# Reading an Interface One Swap at a Time: A Minibinder on a CEACAM5-like Protein

Target, carcinoembryonic antigen-related cell adhesion molecule 5-like from the catfish Clarias magur (possibly one domain of it): MDYSITDGPENVRVVAAPMGPSYSGSNLTLTCSADSSPAAEFQWAMNGAELSEMGQELRLSNIQSSHSGNYTCMAHNKQSLRYATSESISITVLAVKG
Starting binder, an 88-residue minibinder: MSEEEKLRRLLFKPNLEFEKIYEEVSDEYEEDEDKIAKVFSERNPGFNIERLYIKGDKLIMEVSFKLKNGKPVYMIMSLKLKKKLKKQ

Structure prediction before any mutation:
Amino acid sequence: MDYSITDGPENVRVVAAPMGPSYSGSNLTLTCSADSSPAAEFQWAMNGAELSEMGQELRLSNIQSSHSGNYTCMAHNKQSLRYATSESISITVLAVKG
Amino acid sequence: MSEEEKLRRLLFKPNLEFEKIYEEVSDEYEEDEDKIAKVFSERNPGFNIERLYIKGDKLIMEVSFKLKNGKPVYMIMSLKLKKKLKKQ
């Protein structure tokens, strides 16, 4: 079996931490991963607009309702000029807690 | 705007369109991949659909786009399928 193929990215996925509802003023980290050889590079977008953050983690600090939206990660295999996007993850920031 | 930034912005647009088209075309009983592909091609004339298929709970579209220098860029987009009602 040959594991040195220049293939991917495939199976791009995003996990949010912490799980559950997000409240105004809290912190949220989105982590992107993909199956890619060589390892993929990652970029982020919110509602289709590219964010300046790059890399596997998108760290959102002191979040507000304006951070609510659909987030997408794009993985890039720089050797093959191939890209793949994750499914969108919907983040809803609750304006207040109690 | 840098060439890299222009390319990334270019590639996020068809992904947003894919999601919008799915919302417009999907009904409560079944998926219509042919209609999704038709509308996508109409709205994104620079992108060629290589494949569009369902895998598990996802709809996957593979597209290509040629750069000015003739080199192809390939992109795989996916979205989570809506749950369907059964016709019984």
């Amino acid at each position: 079996m040959d594991y040195s193929i220049t293939d991917g990215p495939e199976n791009v996925r995003v996990v949010a931490a912490p799980m559950g509802p997000s409240y105004s003023g809290s912190n949220l980290t989105l982590t992107c991963s993909a199956d890619s050889s060589p390892a993929a590079e990652f970029q982020w977008a919110m509602n289709g607009a590219e964010l300046s953050e790059m890399g596997q983690e998108l760290r959102l600090s002191n979040i507000q309702s304006s951070h609510s939206g659909n987030y997408t990660c794009m993985a890039h295999n720089k050797q093959s000029l191939r890209y793949a996007t994750s499914e969108s993850i919907s983040i809803t920031v609750l304006a207040v807690k109690g | 705007m840098s060439e890299e930034e222009k390319l990334r912005r270019l590639l996020f647009k068809p992904n947003l369109e894919f999601e919008k088209i799915y919302e417009e075309v999907s009904d409560e009983y079944e998926e219509d991949e042919d209609k999704i592909a038709k509308v996508f091609s109409e709205r994104n004339p620079g992108f060629n659909i290589e494949r569009l298929y369902i895998k598990g709970d996802k709809l996957i579209m593979e597209v290509s786009f040629k750069l000015k220098n003739g080199k192809p860029v390939y992109m795989i987009m996916s979205l989570k399928l809506k749950k369907k009602l059964k016709k019984q």

The binder met the target through two elements. From its helix 1, Leu11 lay against target Met74 and Tyr83, while Phe12 reached target Gln43, Trp44, Ala45, Glu50 and Met74. Arg8 formed a salt bridge with target Glu50, and Asn15 and Glu19 hydrogen-bonded to target Thr85 and Ser88. From its strand 3, residues 73 to 76 ran along target Arg82 to Thr85, partly held by backbone-to-backbone hydrogen bonds. Lys58, on strand 2, formed a salt bridge with target Glu87.

Structures and outcomes here were all computed, not measured: each effect on binding was inferred from how a structure prediction model rated the interface. Every candidate was built on the template, meaning the best design so far.

## 1. p.Ser78Thr

For the binder in complex with the target, the p.Ser78Thr variant, on strand 3, was predicted to be an affinity-enhancing change, and it became the template. Serine had only grazed target Thr85, Ser86 and Glu87, and threonine, one methyl group larger, did the same. Elsewhere, binder Glu4 now sat near target Glu41, a pairing of like charges that would not be expected to help. The contacts therefore left the gain unexplained.

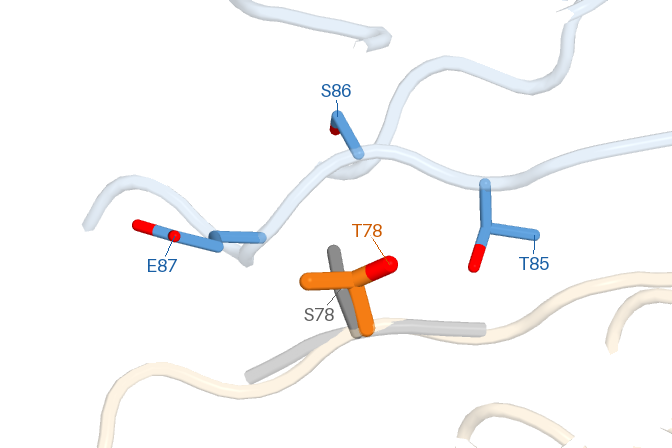
Close-up of p.Ser78Thr, with the old side chain in gray, the new one in orange, and target Thr85, Ser86 and Glu87 in blue. Each close-up shows one of several predicted models, with close polar atoms joined by dashes; some don't hold up in repeat predictions, and the text doesn't count them.

## 2. p.Pro72Ile

Logged p.Pro72Ile, also on strand 3. Predicted affinity for the target: improved, and the swap was carried forward. Proline had made no steady contact with the target. Isoleucine came just within reach of target Leu81, and its neighbor Val73 now packed against that same leucine. Phe12 meanwhile lost its contact with target Trp44. The added nonpolar contact around Leu81 may have accounted for the gain.

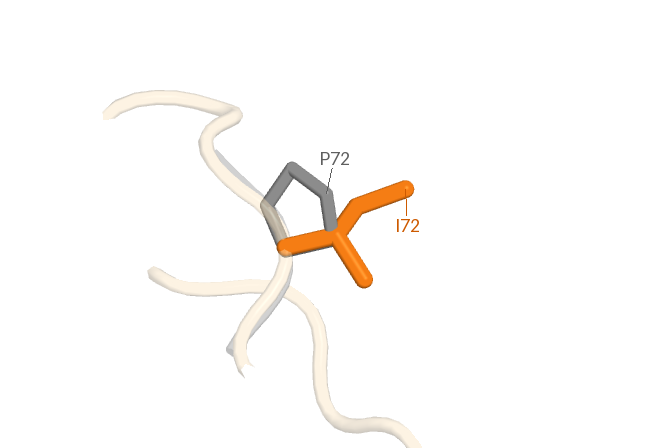
Close-up of p.Pro72Ile, where no target residue is close enough to be drawn.

## 3. p.Glu50His

With p.Glu50His made on strand 1, binding to the target was predicted to be poorer, so the template stayed as it was. This was the binder's own Glu50, not the target residue of the same number. Neither the glutamate nor the histidine held a steady contact with the target. The one listed loss was at a distance: binder Arg8 no longer packed against target Glu50. Histidine removed a negative charge from the binder, but the contacts did not show why that should matter.

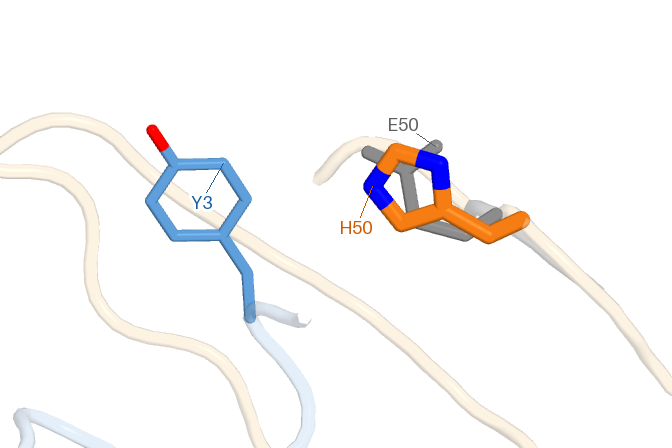
Close-up of p.Glu50His, with target Tyr3 drawn.

## 4. p.Pro14Leu with p.Met75Phe

For the binder in complex with the target, the variant joining p.Pro14Leu, on helix 1, and p.Met75Phe, on strand 3, was predicted to be an affinity-enhancing change. Both swaps entered the template. Position 14 touched nothing on the target before or after. At position 75, methionine had packed on target Tyr83 alone, whereas phenylalanine covered Tyr83, Ala84 and Thr85. Phe12 regained target Trp44, and Leu16 let go of target Gly48. The broader aromatic contact at 75 may have helped, but the swaps were made together, so neither can be given the credit.

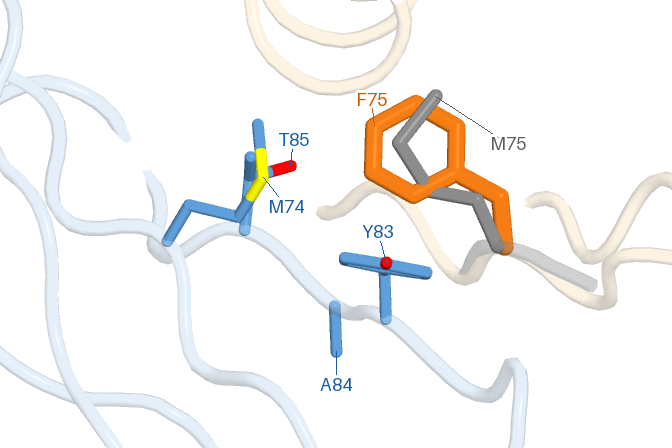
Close-up of p.Met75Phe, with target Met74, Tyr83, Ala84 and Thr85 drawn.

## 5. p.Lys80Ile

Logged p.Lys80Ile, near the end of strand 3. Predicted affinity for the target: maintained, at about the template's level, so the template did not change. Lysine had only grazed target Glu87, while isoleucine packed against it, and Phe12 added a contact with target Thr85. More contact without a gain may reflect a trade, since isoleucine gave up a positive charge beside an acidic residue.

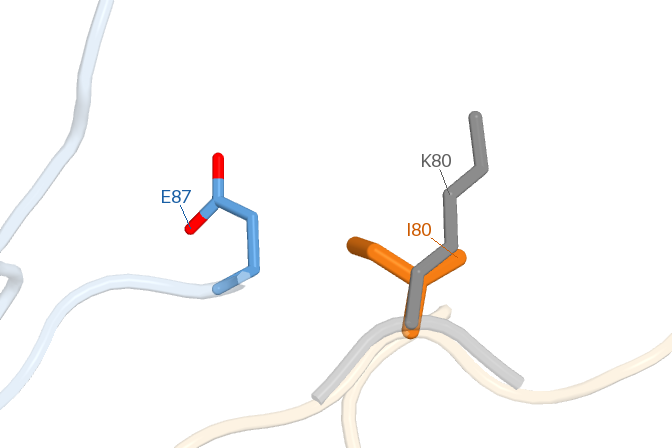
Close-up of p.Lys80Ile, with target Glu87 drawn.

## 6. p.Phe12Lys with p.Phe75His

With p.Phe12Lys on helix 1 and p.Phe75His on strand 3 made together, binding to the target was predicted to be far poorer, and the template was kept. Phe12 had spread over target Gln43, Trp44, Ala45, Glu50, Thr72 and Met74. Lysine kept only Ala45 and Glu50, though it formed a salt bridge with Glu50. His75 still packed on target Tyr83 and Ala84 and hydrogen-bonded to Thr85.

Other links appeared: Leu16 with target Gly48, a salt bridge from Glu62 to target Arg82, and a backbone-to-backbone hydrogen bond between Thr78 and target Thr85. Arg8, however, lost its packing on target Gln43 and Glu50. The new polar links probably did not repay the lost aromatic surface, though the pair cannot show which swap cost more.

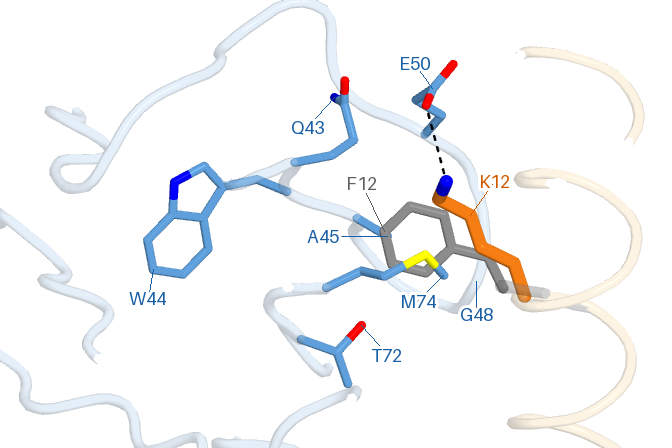
Close-up of p.Phe12Lys, with target Gln43, Trp44, Ala45, Gly48, Glu50, Thr72 and Met74 drawn.

## 7. p.Thr78Ser

For the binder in complex with the target, the p.Thr78Ser variant was predicted to be an affinity-neutral change, and the template stood. This swap restored the starting residue on strand 3, now in altered surroundings. Threonine had grazed target Thr85, Ser86 and Glu87. The serine side chain instead hydrogen-bonded to the backbone of Glu87. That bond brought no predicted gain, and losing the threonine brought no clear penalty, so the benefit first seen at this position may have depended on its context.

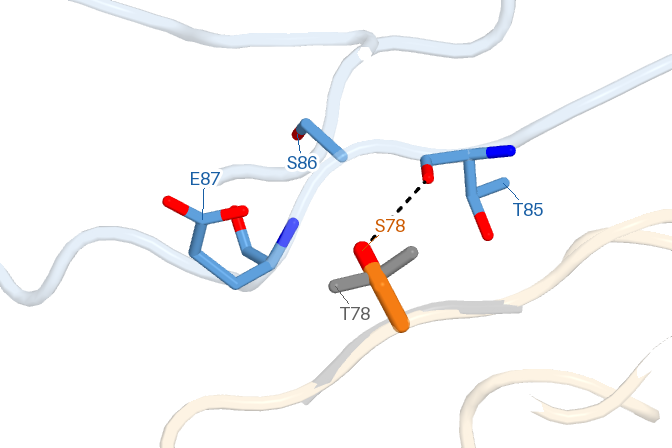
Close-up of p.Thr78Ser, with target Thr85, Ser86 and Glu87 drawn.

## 8. p.Leu11Lys

Logged p.Leu11Lys, on helix 1. Predicted affinity for the target: greatly worsened, and the template was retained. Leucine had packed on target Met74 and Tyr83. With lysine, the model could not settle on a dependable arrangement of the two proteins, so no new contacts can be read. A likely reason is that the swap placed a positive charge where a nonpolar side chain had been resting on a largely nonpolar patch.

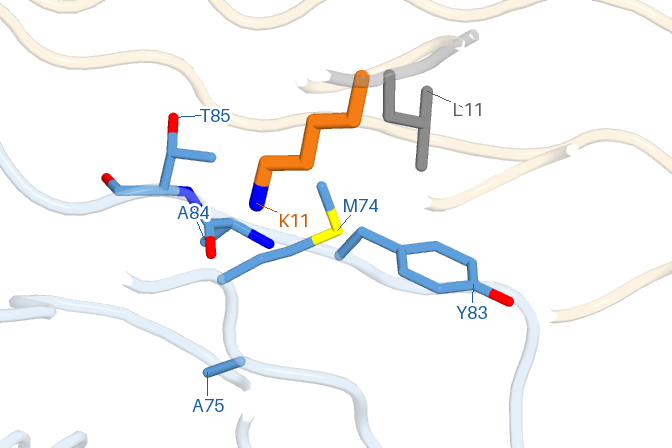
Close-up of p.Leu11Lys, laid onto the earlier design's pose, with target Met74, Ala75, Tyr83, Ala84 and Thr85 drawn.

## 9. p.Tyr74Leu

With p.Tyr74Leu made on strand 3, binding to the target was predicted to be comparable, and the template was unchanged. Tyrosine had packed on target Arg82, while its backbone hydrogen-bonded with the backbones of target Leu81 and Tyr83. Leucine kept all of these contacts. The backbone bonds do not rely on a particular side chain, which may be why losing the aromatic ring mattered so little.

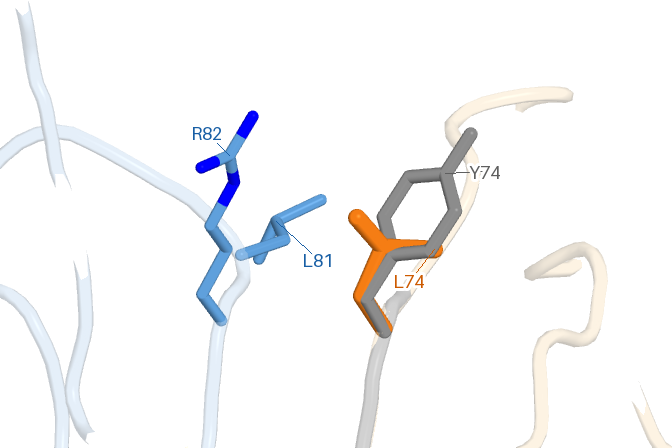
Close-up of p.Tyr74Leu, with target Leu81 and Arg82 drawn.

## 10. p.Tyr74Phe

For the binder in complex with the target, the p.Tyr74Phe variant was predicted to be an affinity-neutral change, leaving the template in place. This swap kept the ring and removed only the hydroxyl group. Packing on target Arg82 and the backbone pairing with target Leu81 and Tyr83 both persisted. The hydroxyl had made no listed hydrogen bond to the target, which fits the flat result.

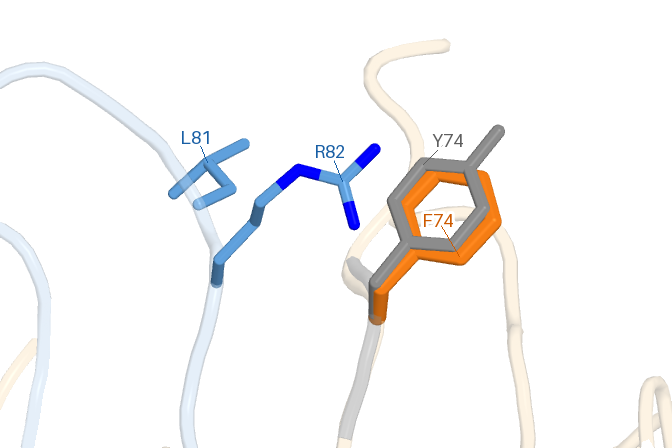
Close-up of p.Tyr74Phe, with target Leu81 and Arg82 drawn.

## 11. p.Glu19Ser

Logged p.Glu19Ser, on helix 1. Predicted affinity for the target: maintained, with no change to the template. Glutamate had hydrogen-bonded to target Ser88, and the shorter, uncharged serine made no steady contact at all. That single polar link probably contributed little to the predicted binding.

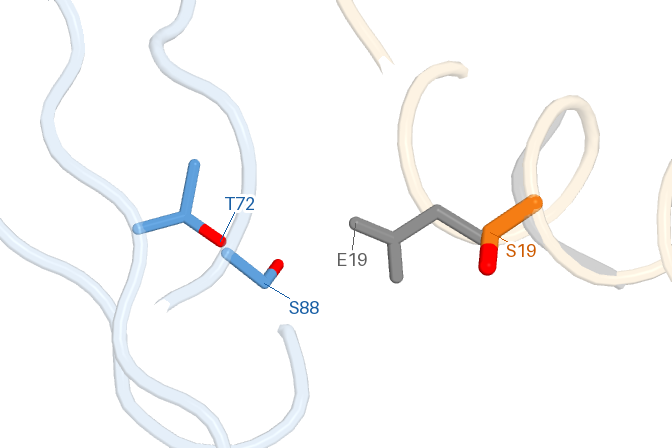
Close-up of p.Glu19Ser, with target Thr72 and Ser88 drawn.

## 12. p.Ile72Met with p.Leu79His

With p.Ile72Met and p.Leu79His made together on strand 3, binding to the target was predicted to be comparable, and the template remained. Met72 grazed target Leu81 just as isoleucine had, and His79 grazed target Glu87 just as leucine had. Methionine is also nonpolar, so position 72 kept its character. With both contacts this light, a flat result was unsurprising, although small opposing effects could be hidden in the pair.

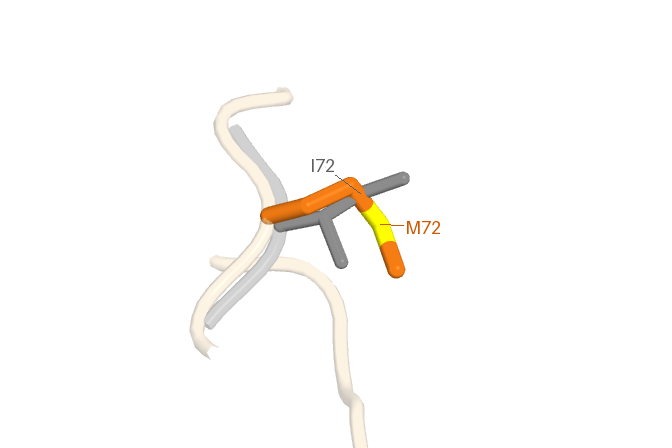
Close-up of p.Ile72Met, where no target residue is close enough to be drawn.

## 13. p.Glu4Thr with p.Tyr74Gln

For the binder in complex with the target, the variant joining p.Glu4Thr, on helix 1, and p.Tyr74Gln, on strand 3, was predicted to be an affinity-neutral change. The template held. Threonine removed the like-charge pairing with target Glu41 and made no steady contact of its own. Gln74 exchanged packing on target Arg82 for a hydrogen bond to it, and kept the backbone bonds to target Leu81 and Tyr83. Relieving the repulsion brought no visible gain, but the pair cannot rule out one swap masking the other.

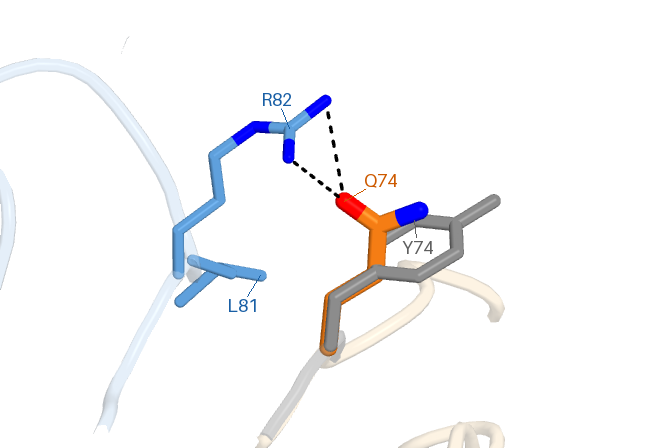
Close-up of p.Tyr74Gln, with target Leu81 and Arg82 drawn.

## 14. p.Leu11Gln

Logged p.Leu11Gln, on helix 1. Predicted affinity for the target: worsened, so the template was kept. On contacts alone, glutamine looked well placed. It packed on target Met74, Tyr83 and Thr85, and its side chain hydrogen-bonded to the backbone of Tyr83. Glu4 also gained packing on target His76 and a salt bridge with target Lys78, and Phe12 touched target Thr85. Phe75, however, lost target Ala84 and Thr85. A polar side chain was probably a poor replacement for leucine on this largely nonpolar patch.

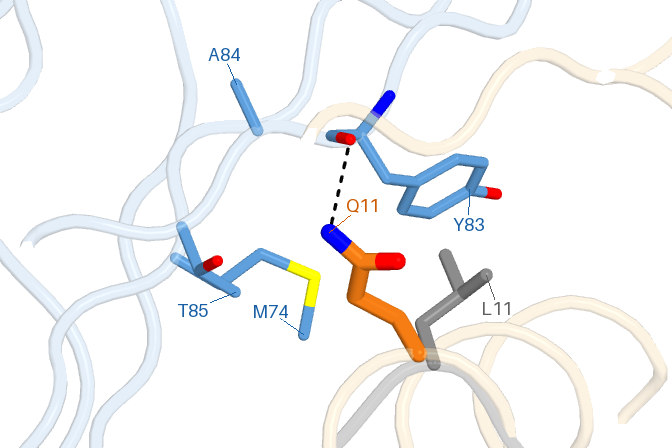
Close-up of p.Leu11Gln, with target Met74, Tyr83, Ala84 and Thr85 drawn.

## 15. p.Thr78Ile

With p.Thr78Ile made on strand 3, binding to the target was predicted to be comparable, and the template did not change. Isoleucine grazed target Thr85, Ser86 and Glu87, as threonine had, and also brushed target Val12. The larger nonpolar side chain found no firm packing, which may explain why it added nothing clear.

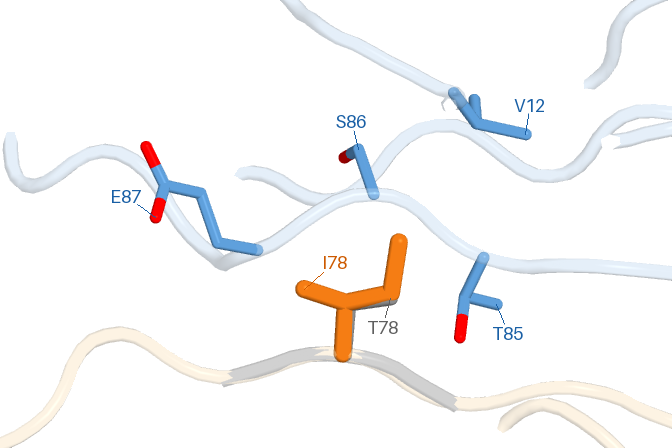
Close-up of p.Thr78Ile, with target Val12, Thr85, Ser86 and Glu87 drawn.

## 16. p.Tyr74His

For the binder in complex with the target, the p.Tyr74His variant was predicted to be an affinity-neutral change, and the template stood. Histidine packed on target Arg82 and kept the backbone bonds with target Leu81 and Tyr83. As with the other side chains tried here, the unchanged backbone pairing may have mattered more than the residue's identity.

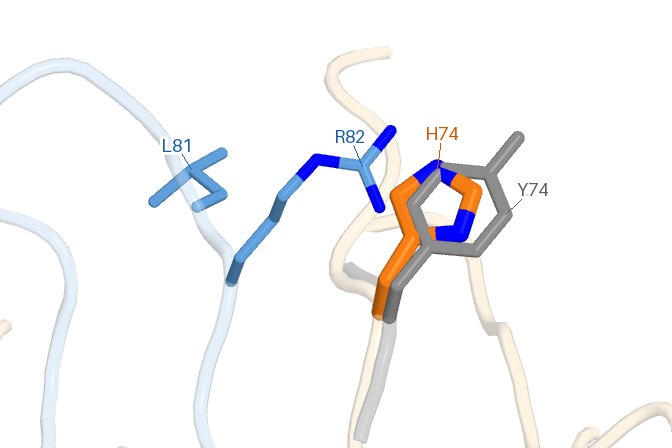
Close-up of p.Tyr74His, with target Leu81 and Arg82 drawn.

## The final design

The best design overall was the template set by the fourth candidate, carrying p.Pro14Leu, p.Pro72Ile, p.Met75Phe and p.Ser78Thr. Its binding was predicted to be far better than the starting design's, and the model was confident in the modelled interface.

Final binder: MSEEEKLRRLLFKLNLEFEKIYEEVSDEYEEDEDKIAKVFSERNPGFNIERLYIKGDKLIMEVSFKLKNGKIVYFIMTLKLKKKLKKQ

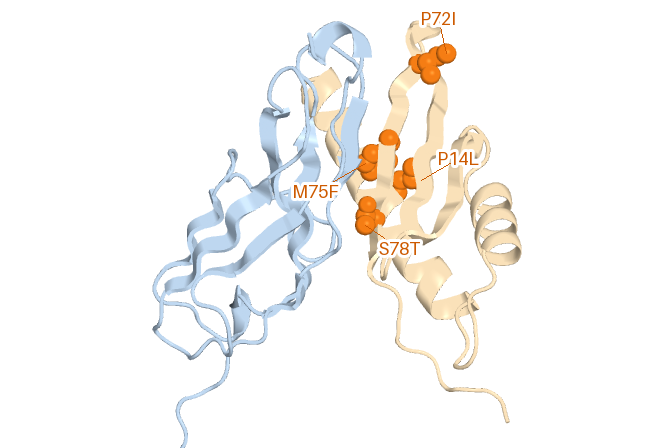
The whole final complex, with the target in pale blue, the binder in pale orange, and the side chains that differ from the start shown as orange spheres.

## What this target wants from a binder

The predictions favor a nonpolar helix face against target Met74, Tyr83 and Trp44. Position 11 gave the clearest lesson: leucine suited it, glutamine was worse, and lysine was far worse. Large aromatic side chains appear to suit positions 12 and 75, but with less certainty, because the swaps there were tested only in combination with others.

Beside target Leu81, a nonpolar residue at position 72 is favored over proline. Position 74 tolerated leucine, phenylalanine and histidine, and glutamine in a paired test, so its backbone pairing seems to count for more than its side chain. Positions 19, 78 and 80 were also forgiving in the final template.

Arg8, Asn15 and Lys58 offer polar links to target Glu50, Thr85 and Glu87. None of the three was swapped, so their value remains untested. Binder Glu50 is best left alone, although the reason is unclear.

Above all, the predictions advise against putting charged or polar groups on the nonpolar helix face, even when they promise new hydrogen bonds or salt bridges.